# Designing a minibinder for a Nocardioides rhodanese-like protein

This site poses a mixed chemical problem. A stretch rich in serine and glycine offers backbone hydrogen bonds but few side chains to grip. It leads into a tryptophan and two aliphatic residues, while the neighboring helix is largely polar. A binder has to accommodate all three kinds of surface.

The target is a rhodanese-like domain-containing protein from Nocardioides: MRTLRRLLPVAALAAVLALSGCSDDETPADATPTTDAVSSGSGSWIEVPRVEEIQAAVESGAEVIDVRTPGEFSAGHLEGARNIDFNAPDFAEQVAKLDPETSYVLYCASGNRAGQAQQLMLEQGFTDVMNAGGYETLAAAGFATNS

The starting minibinder has 92 residues: QDLAAGWELESEEELVNADGDELTRKVYRKPGIPKKIRVDVYKPNPDFPKGKYFADVSIIDEDGRALRQGLVDPDPEIIRRAMNEAIRRFLQ

Predicted structure:
Amino acid sequence: MRTLRRLLPVAALAAVLALSGCSDDETPADATPTTDAVSSGSGSWIEVPRVEEIQAAVESGAEVIDVRTPGEFSAGHLEGARNIDFNAPDFAEQVAKLDPETSYVLYCASGNRAGQAQQLMLEQGFTDVMNAGGYETLAAAGFATNS
Amino acid sequence: QDLAAGWELESEEELVNADGDELTRKVYRKPGIPKKIRVDVYKPNPDFPKGKYFADVSIIDEDGRALRQGLVDPDPEIIRRAMNEAIRRFLQ
């Protein structure tokens, strides 16, 4: 497969580095919490859960949300999952109606939509939201499914 | 400081993921560090109208399992800063 051409200029990267010595301070080797914001124009750093952690969260009462399209959901989904389509124009409004104190487990086909949804929910003040990745991976790991 | 300059590009490939997204994946490594940095840059897709972020920087283990992930703007400068932040905070 041919590599796609890079169309974006790379010209500006060095200028930002000269602003202060803060980025040059050697930080301790301390672990940083997984919910910390990534620098400059980015979302939070998120720890990726293991399948066992996802299973434990669901067993403890986390709500499972399938953020795929209704057509994908109808073709097969995790048992007990609620469908809230990330691509729907009103996704943010639907999420705003959820209880922010509840734990949530999100999944999609690849984890990309679920990661975007997770960031949006964290920005809206939700505190316990997991990106569980892709439906087929979860199904293969033994999560029960319906269609 | 550009800590990522000490990391070597191990692989670069074009992929289509399970969502049908086209992306370029680069994996970086540094000898002596048992974890790698994976950078995915997504081609814009009309089916992603609500997302803010078209790239991610992941810390992966030797088997390719993602351990931590940060979603970022695909601007190369922002990606480079995210790589440097990942190294500083999680890979030293």

Every structure and binding outcome here comes from computational prediction, not measurement. Substitutions are always in the binder, and each design is built on and compared with the incumbent, the best so far.

## Design 1

R65→K, Q69→R and E85→K come together. Loop residue R65 lies against target R50 despite their like charges, Q69 in strand 5 pairs its backbone with target I46, and helical E85 touches target V38 and hydrogen-bonds to target W45.

The variant's predicted affinity falls sharply, and no reliable pose emerges. Added positive charge may be unwelcome, but the three effects cannot be separated.

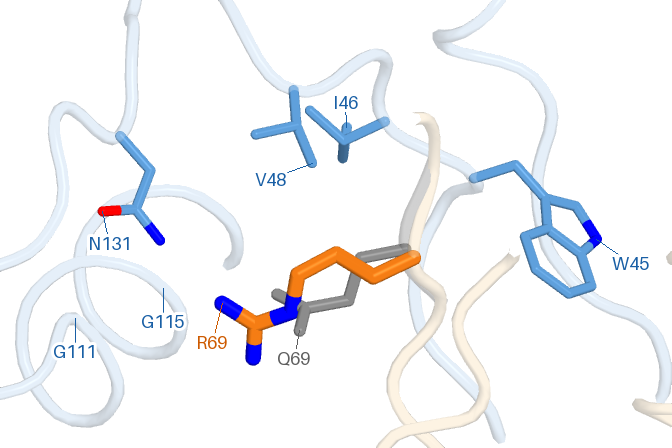
Q69→R overlaid on the incumbent's pose near target W45, I46 and V48, with the old side chain gray, the new one orange and the target blue. The close-ups each come from a single predicted structure, whose polar contacts are dashed; the text counts only contacts that most of the models share.

## Design 2

The substitutions are Y53→V, V57→I and Q69→L. Loop residue Y53 touches target S42, G43 and Q119 and hydrogen-bonds to target Q116 and E123. V57 in strand 4 rests on target W45, and Q69 pairs with target I46.

If the binder takes these on, its engagement will likely be severely impaired. The complex is too uncertain to interpret, though valine plausibly cannot span the surface that tyrosine covers.

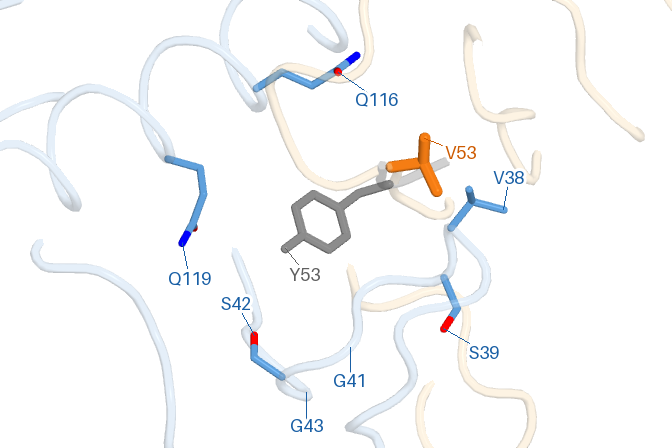
Y53→V near target S42, G43, Q116 and Q119.

## Design 3

Y53→W joins A66→M and L71→K. Y53 reaches the target's serine-glycine loop and helix, while A66 grazes target V48. L71 in strand 5 pairs with target G43 and lies against target G115, Q116 and Q119.

With these, we expect looser binding. In a shifted pose, M66 meets target V48, but W53 has no stable contact and K71 touches only target N112. The lost contacts at 53 and 71 probably outweigh the gain.

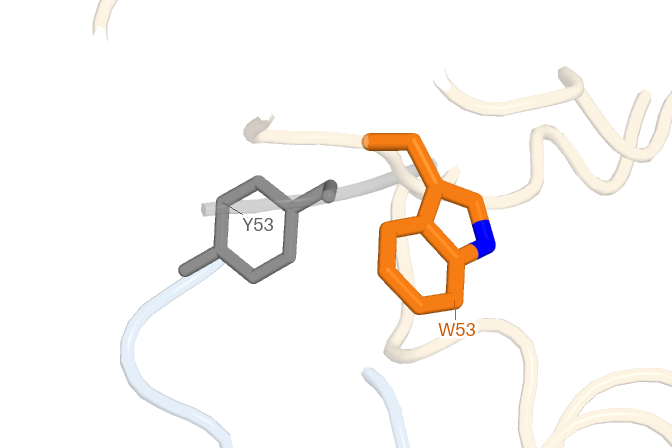
Y53→W, with the old binder overlaid on the new pose and no target residue near enough to draw.

## Design 4

L67→A shortens a strand 5 residue whose backbone hydrogen-bonds to target V48.

I'd call this a heavy loser for predicted binding, with no dependable pose. Alanine can make the same backbone bond, so the contacts do not explain the loss. Leucine may help hold the strand in shape.

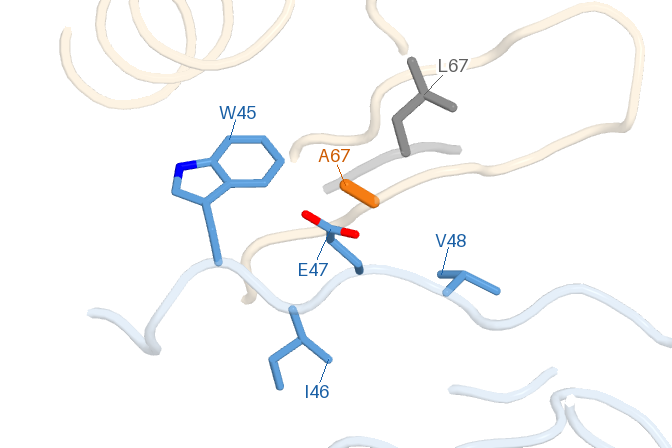
L67→A beside target I46, E47 and V48.

## Design 5

This design combines K26→F, R81→M and F90→W. K26 in strand 2 and R81 in the helix have no lasting target contact, while helical F90 packs against target W45.

The binder appears to bind far less tightly in the prediction, which finds no convincing pose. A larger ring might crowd target W45, or the other substitutions might disturb the binder's fold.

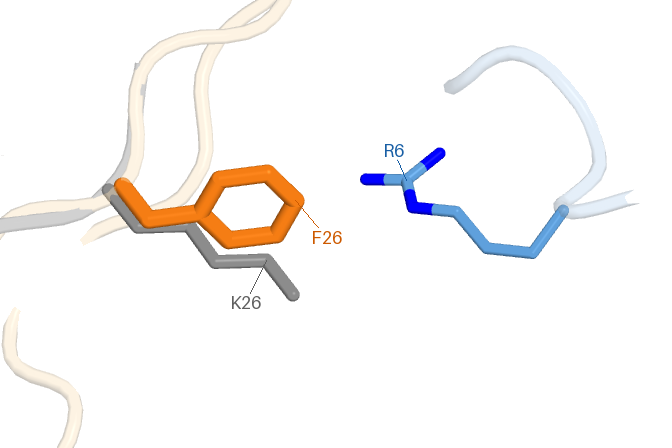
K26→F overlaid on the incumbent's pose near target R6.

## Design 6

L67→F puts an aromatic ring on the residue that pairs with target V48.

Computed affinity drops steeply, leaving no trustworthy pose. Both smaller and larger hydrophobic replacements fare badly, suggesting that leucine's particular shape matters.

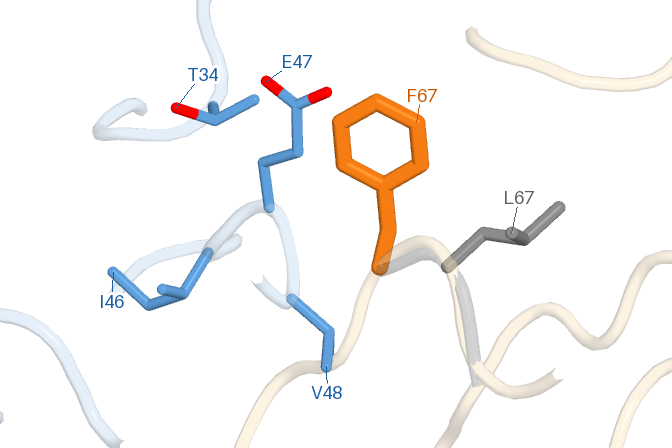
L67→F overlaid on the incumbent's pose near target I46, E47 and V48.

## Design 7

E85→R reverses the charge of the helix residue that touches target V38 and hydrogen-bonds to target W45.

Engagement is predicted to be badly impaired, and the binder has no clear placement. Glutamate can accept a hydrogen bond from the indole NH, whereas arginine's side chain cannot. That loss could also contribute in design 1.

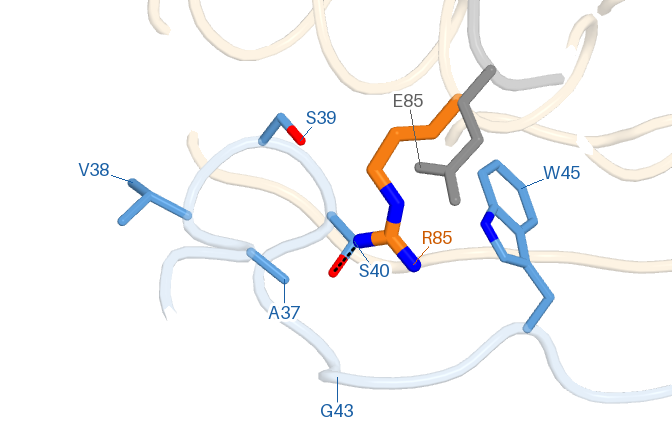
E85→R near target V38, S40 and W45.

## Design 8

D19→A, P49→V and Y53→L all fall in loops. D19 hydrogen-bonds to target A109 and S110 and forms a salt bridge with target R113. P49 has no regular contact, and Y53 spans the target's loop and helix.

The models point to looser binding, in a different pose. A19 only brushes target E72, N87 and R113, V49 grazes target Q116, and L53 grazes target N112 and Q116. Stripping polar groups from two well-connected positions is the likely cost.

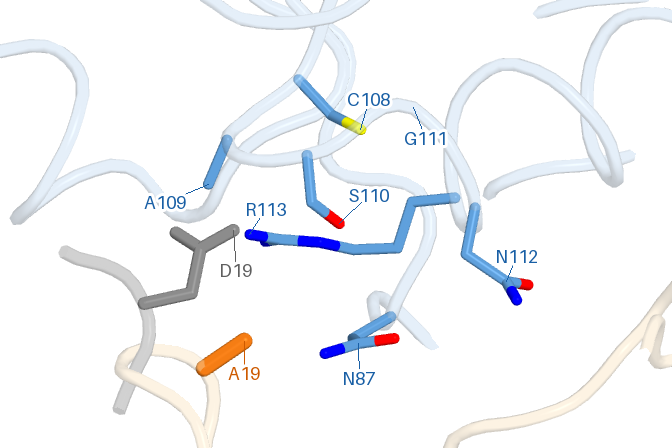
D19→A near target A109, S110 and R113.

## Design 9

D19→S accompanies L67→N and E85→R. The original residues engage target A109, S110 and R113, target V48, and target V38 and W45, respectively.

I'd call this set a major loser for modelled binding, with no credible pose. E85→R is damaging alone, so little can be concluded about the other two.

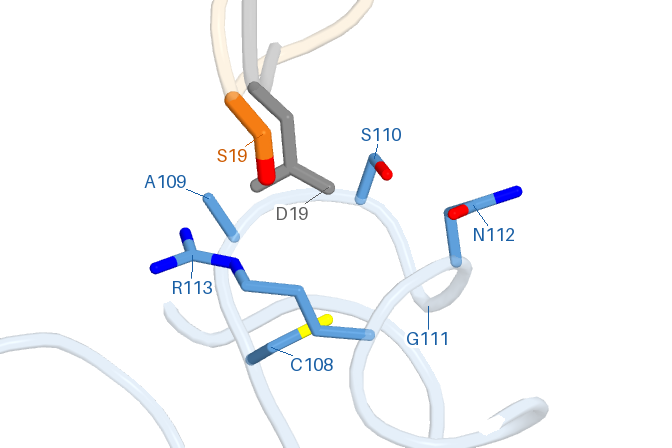
D19→S overlaid on the incumbent's pose near target A109, S110 and R113.

## Design 10

K50→A trims a loop lysine that lies against target F86.

The modelled binder appears to bind much less tightly. The pose shifts, and A50 keeps no consistent contact. Lysine's long hydrocarbon stem probably supplies packing that a methyl group cannot.

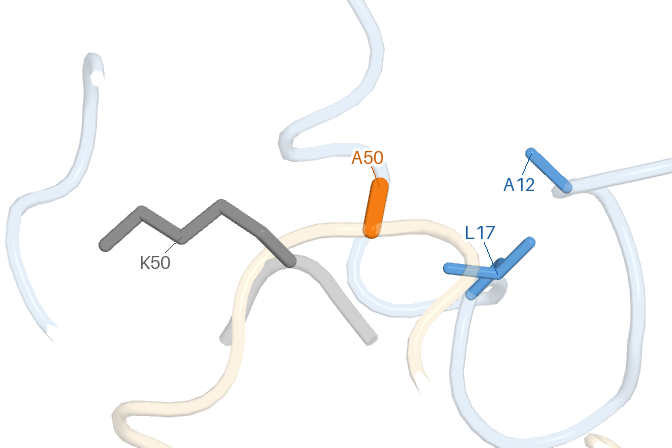
K50→A near target A12 and L17, with the old binder overlaid on the new pose.

## Design 11

The substitutions are A66→P, G70→K and F90→Y. A66, just before strand 5, grazes target V48. G70, within that strand, only skims target S44 and W45, and F90 packs against target W45.

Predicted affinity rises greatly, and this design becomes the incumbent. In a shifted pose, P66 packs on target V48, K70 lies along target S42 through W45, and Y90 keeps the tryptophan contact. Binder Y53 gains a hydrogen bond to the backbone of target S42, and binder D73 meets target G41.

Lysine may fill space that glycine leaves empty, while proline may stiffen the approach to the strand. No single substitution can take the credit.

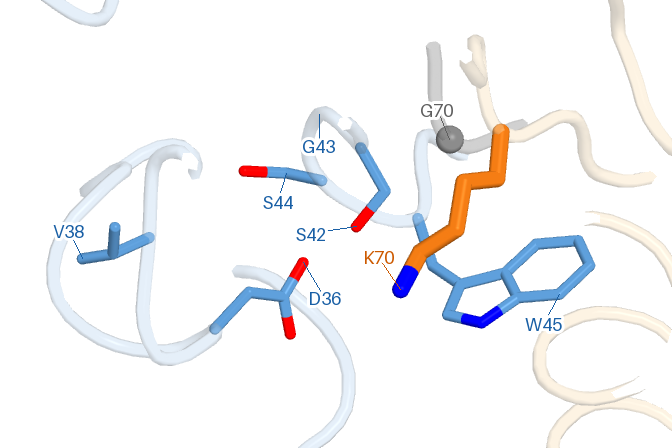
G70→K beside target S42, G43, S44 and W45.

## Design 12

Y42→W, L71→F and R89→F are next. Y42 in strand 3 hydrogen-bonds to target N112, L71 pairs with target G43 and touches target Q116, and helical R89 grazes target W45.

With these, engagement will likely be impaired. The pose shifts, and F71 adds contacts with target G115 and Q119, but F89 makes no stable contact. W42 loses its hydrogen bond, and binder D19 loses one to the backbone of target S110. Extra packing seemingly fails to repay these polar losses.

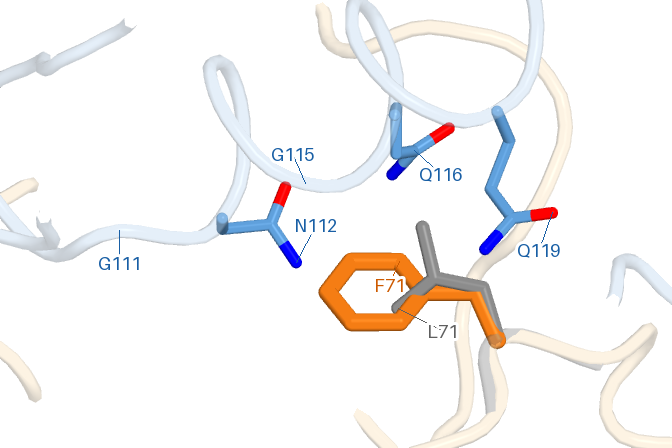
L71→F near target G115, Q116 and Q119, with the old binder overlaid on the new pose.

## Design 13

This design carries A18→M, D19→Y and K70→F. A18 and D19 sit against target A109 and S110, D19 also pairs with target R113, and K70 covers target S42 through W45.

We expect far looser binding, in a different pose. M18 loses contact, Y19 meets target E72 instead, and F70 touches target W45 and E47. The bulkier loop may no longer fit its polar niche.

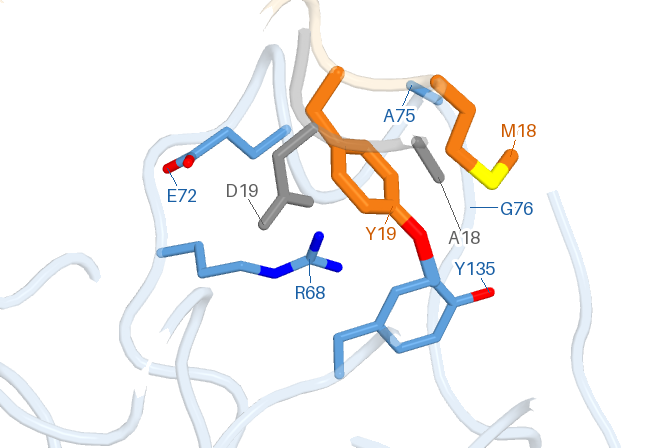
D19→Y and A18→M near target R68, E72 and Y135, with the old binder overlaid on the new pose.

## Design 14

Q69→W comes with V72→N and R89→Y. Q69 pairs with target I46, V72 in the same strand touches target S42, and R89 skims target W45.

I'd call these a big loser for predicted binding. No reliable pose results, so the cause is unclear, though two substitutions in the pairing strand could unsettle it.

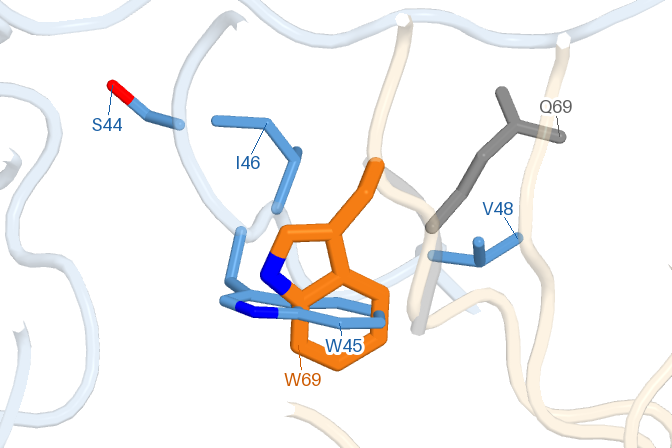
Q69→W overlaid on the incumbent's pose near target W45, I46 and V48.

## Design 15

K70→M removes the charge from the side chain lying along target S42 through W45.

The binder appears to bind about as tightly in the model, and the incumbent keeps K70. Methionine touches the same residues, suggesting that a long, flexible chain matters more here than charge.

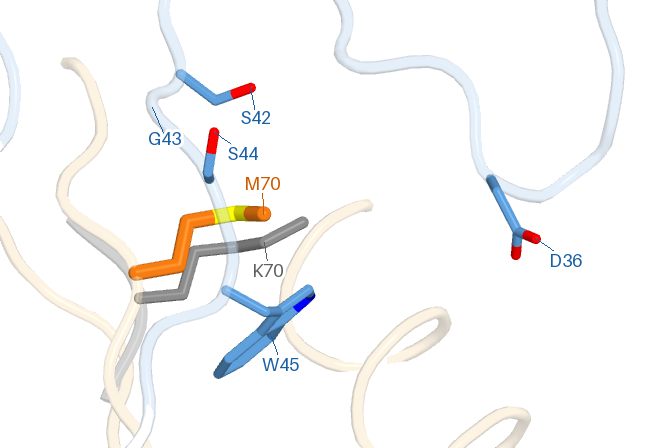
K70→M beside target S42, G43, S44 and W45.

## Design 16

V57→I, R65→N and K70→R are combined. V57 rests on target W45, R65 sits near the like-charged target R50, and K70 follows target S42 through W45.

Predicted affinity decreases markedly. I57 retains its contact, N65 has none, and R70 no longer reaches target S42. The shifted pose brings binder I59 onto target W45 and binder Q69 onto target V48. However, binder Y53, V72 and D73 lose interactions with target G41 and S42, which may explain the decline.

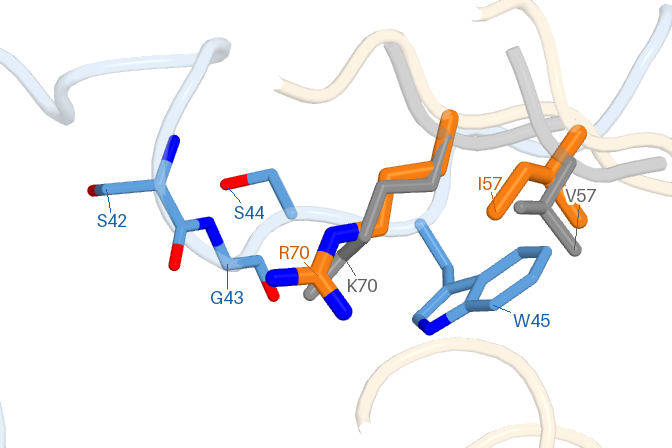
K70→R and V57→I near target S42 through W45, with the old binder overlaid on the new pose.

## Design 17

G51→Q adds a side chain to a loop residue that only brushes target F86 and Q116.

Engagement is predicted to be enhanced, making this the new incumbent. Q51 hydrogen-bonds to target N112 and packs against target Q116. As the pose adjusts, binder D21 also bonds to target N112, and binder K50 packs on target F86 and N87. An amide, able to donate and accept hydrogen bonds, seems well suited to this polar helix.

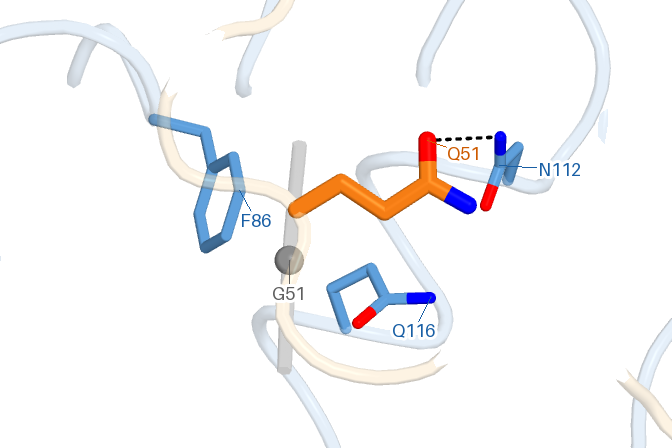
G51→Q near target F86, N112 and Q116, with the old binder overlaid on the new pose.

## Design 18

The substitutions are Q51→W, Q69→L and R81→Q. Q51 engages target N112 and Q116, Q69 pairs with target I46, and R81 has no steady contact.

With these, we expect much looser binding. The pose shifts, L69 keeps its pairing and adds target V48, and Q81 remains uninvolved. W51 retains the packing, but neither it nor binder D21 hydrogen-bonds to target N112, and binder N17 loses packing on target S110. The weakened polar network is a plausible cause.

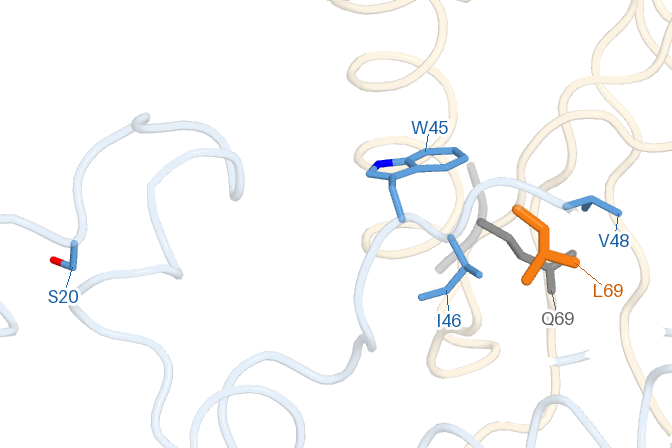
Q69→L near target W45, I46 and V48.

## What this target wants

Design 17 is the best overall, carrying A66→P, G70→K, F90→Y and G51→Q. Its interface is modelled confidently, and its predicted binding is far better than the start's.

Final sequence: QDLAAGWELESEEELVNADGDELTRKVYRKPGIPKKIRVDVYKPNPDFPKQKYFADVSIIDEDGRPLRQKLVDPDPEIIRRAMNEAIRRYLQ

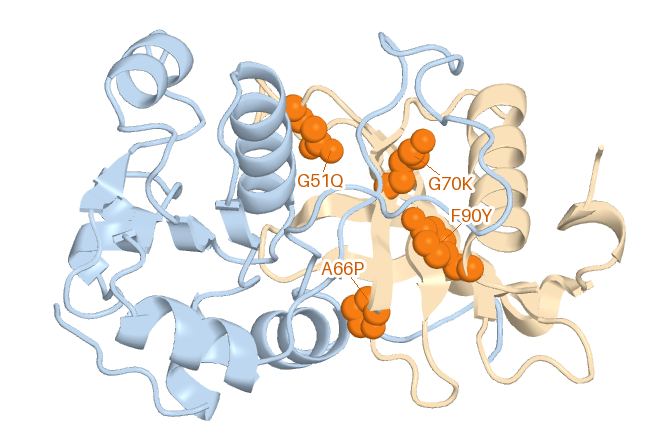
The final complex, with the target pale blue, the binder pale orange and side chains that differ from the start as orange spheres.

The predictions favor backbone pairing of binder L67, Q69, L71 and D73 with target V48, I46, G43 and G41. Along that stretch they prefer leucine at 67 and a long, flexible lysine or methionine at 70, with P66 against target V48. Binder V57, A86 and Y90 pack around target W45, while E85 supplies a hydrogen-bond acceptor.

On the polar side, the predictions favor binder D19 at target S110 and R113, Q51 and D21 at target N112, the long K50 against target F86, and Y53 bridging the target's loop and helix.

They argue most directly against alanine or phenylalanine at 67, alanine at 50 and arginine at 85. Less certainly, since these substitutions come in groups, they disfavor replacing D19, Y53 or Q69, or trading hydrogen-bonding side chains for hydrophobic bulk.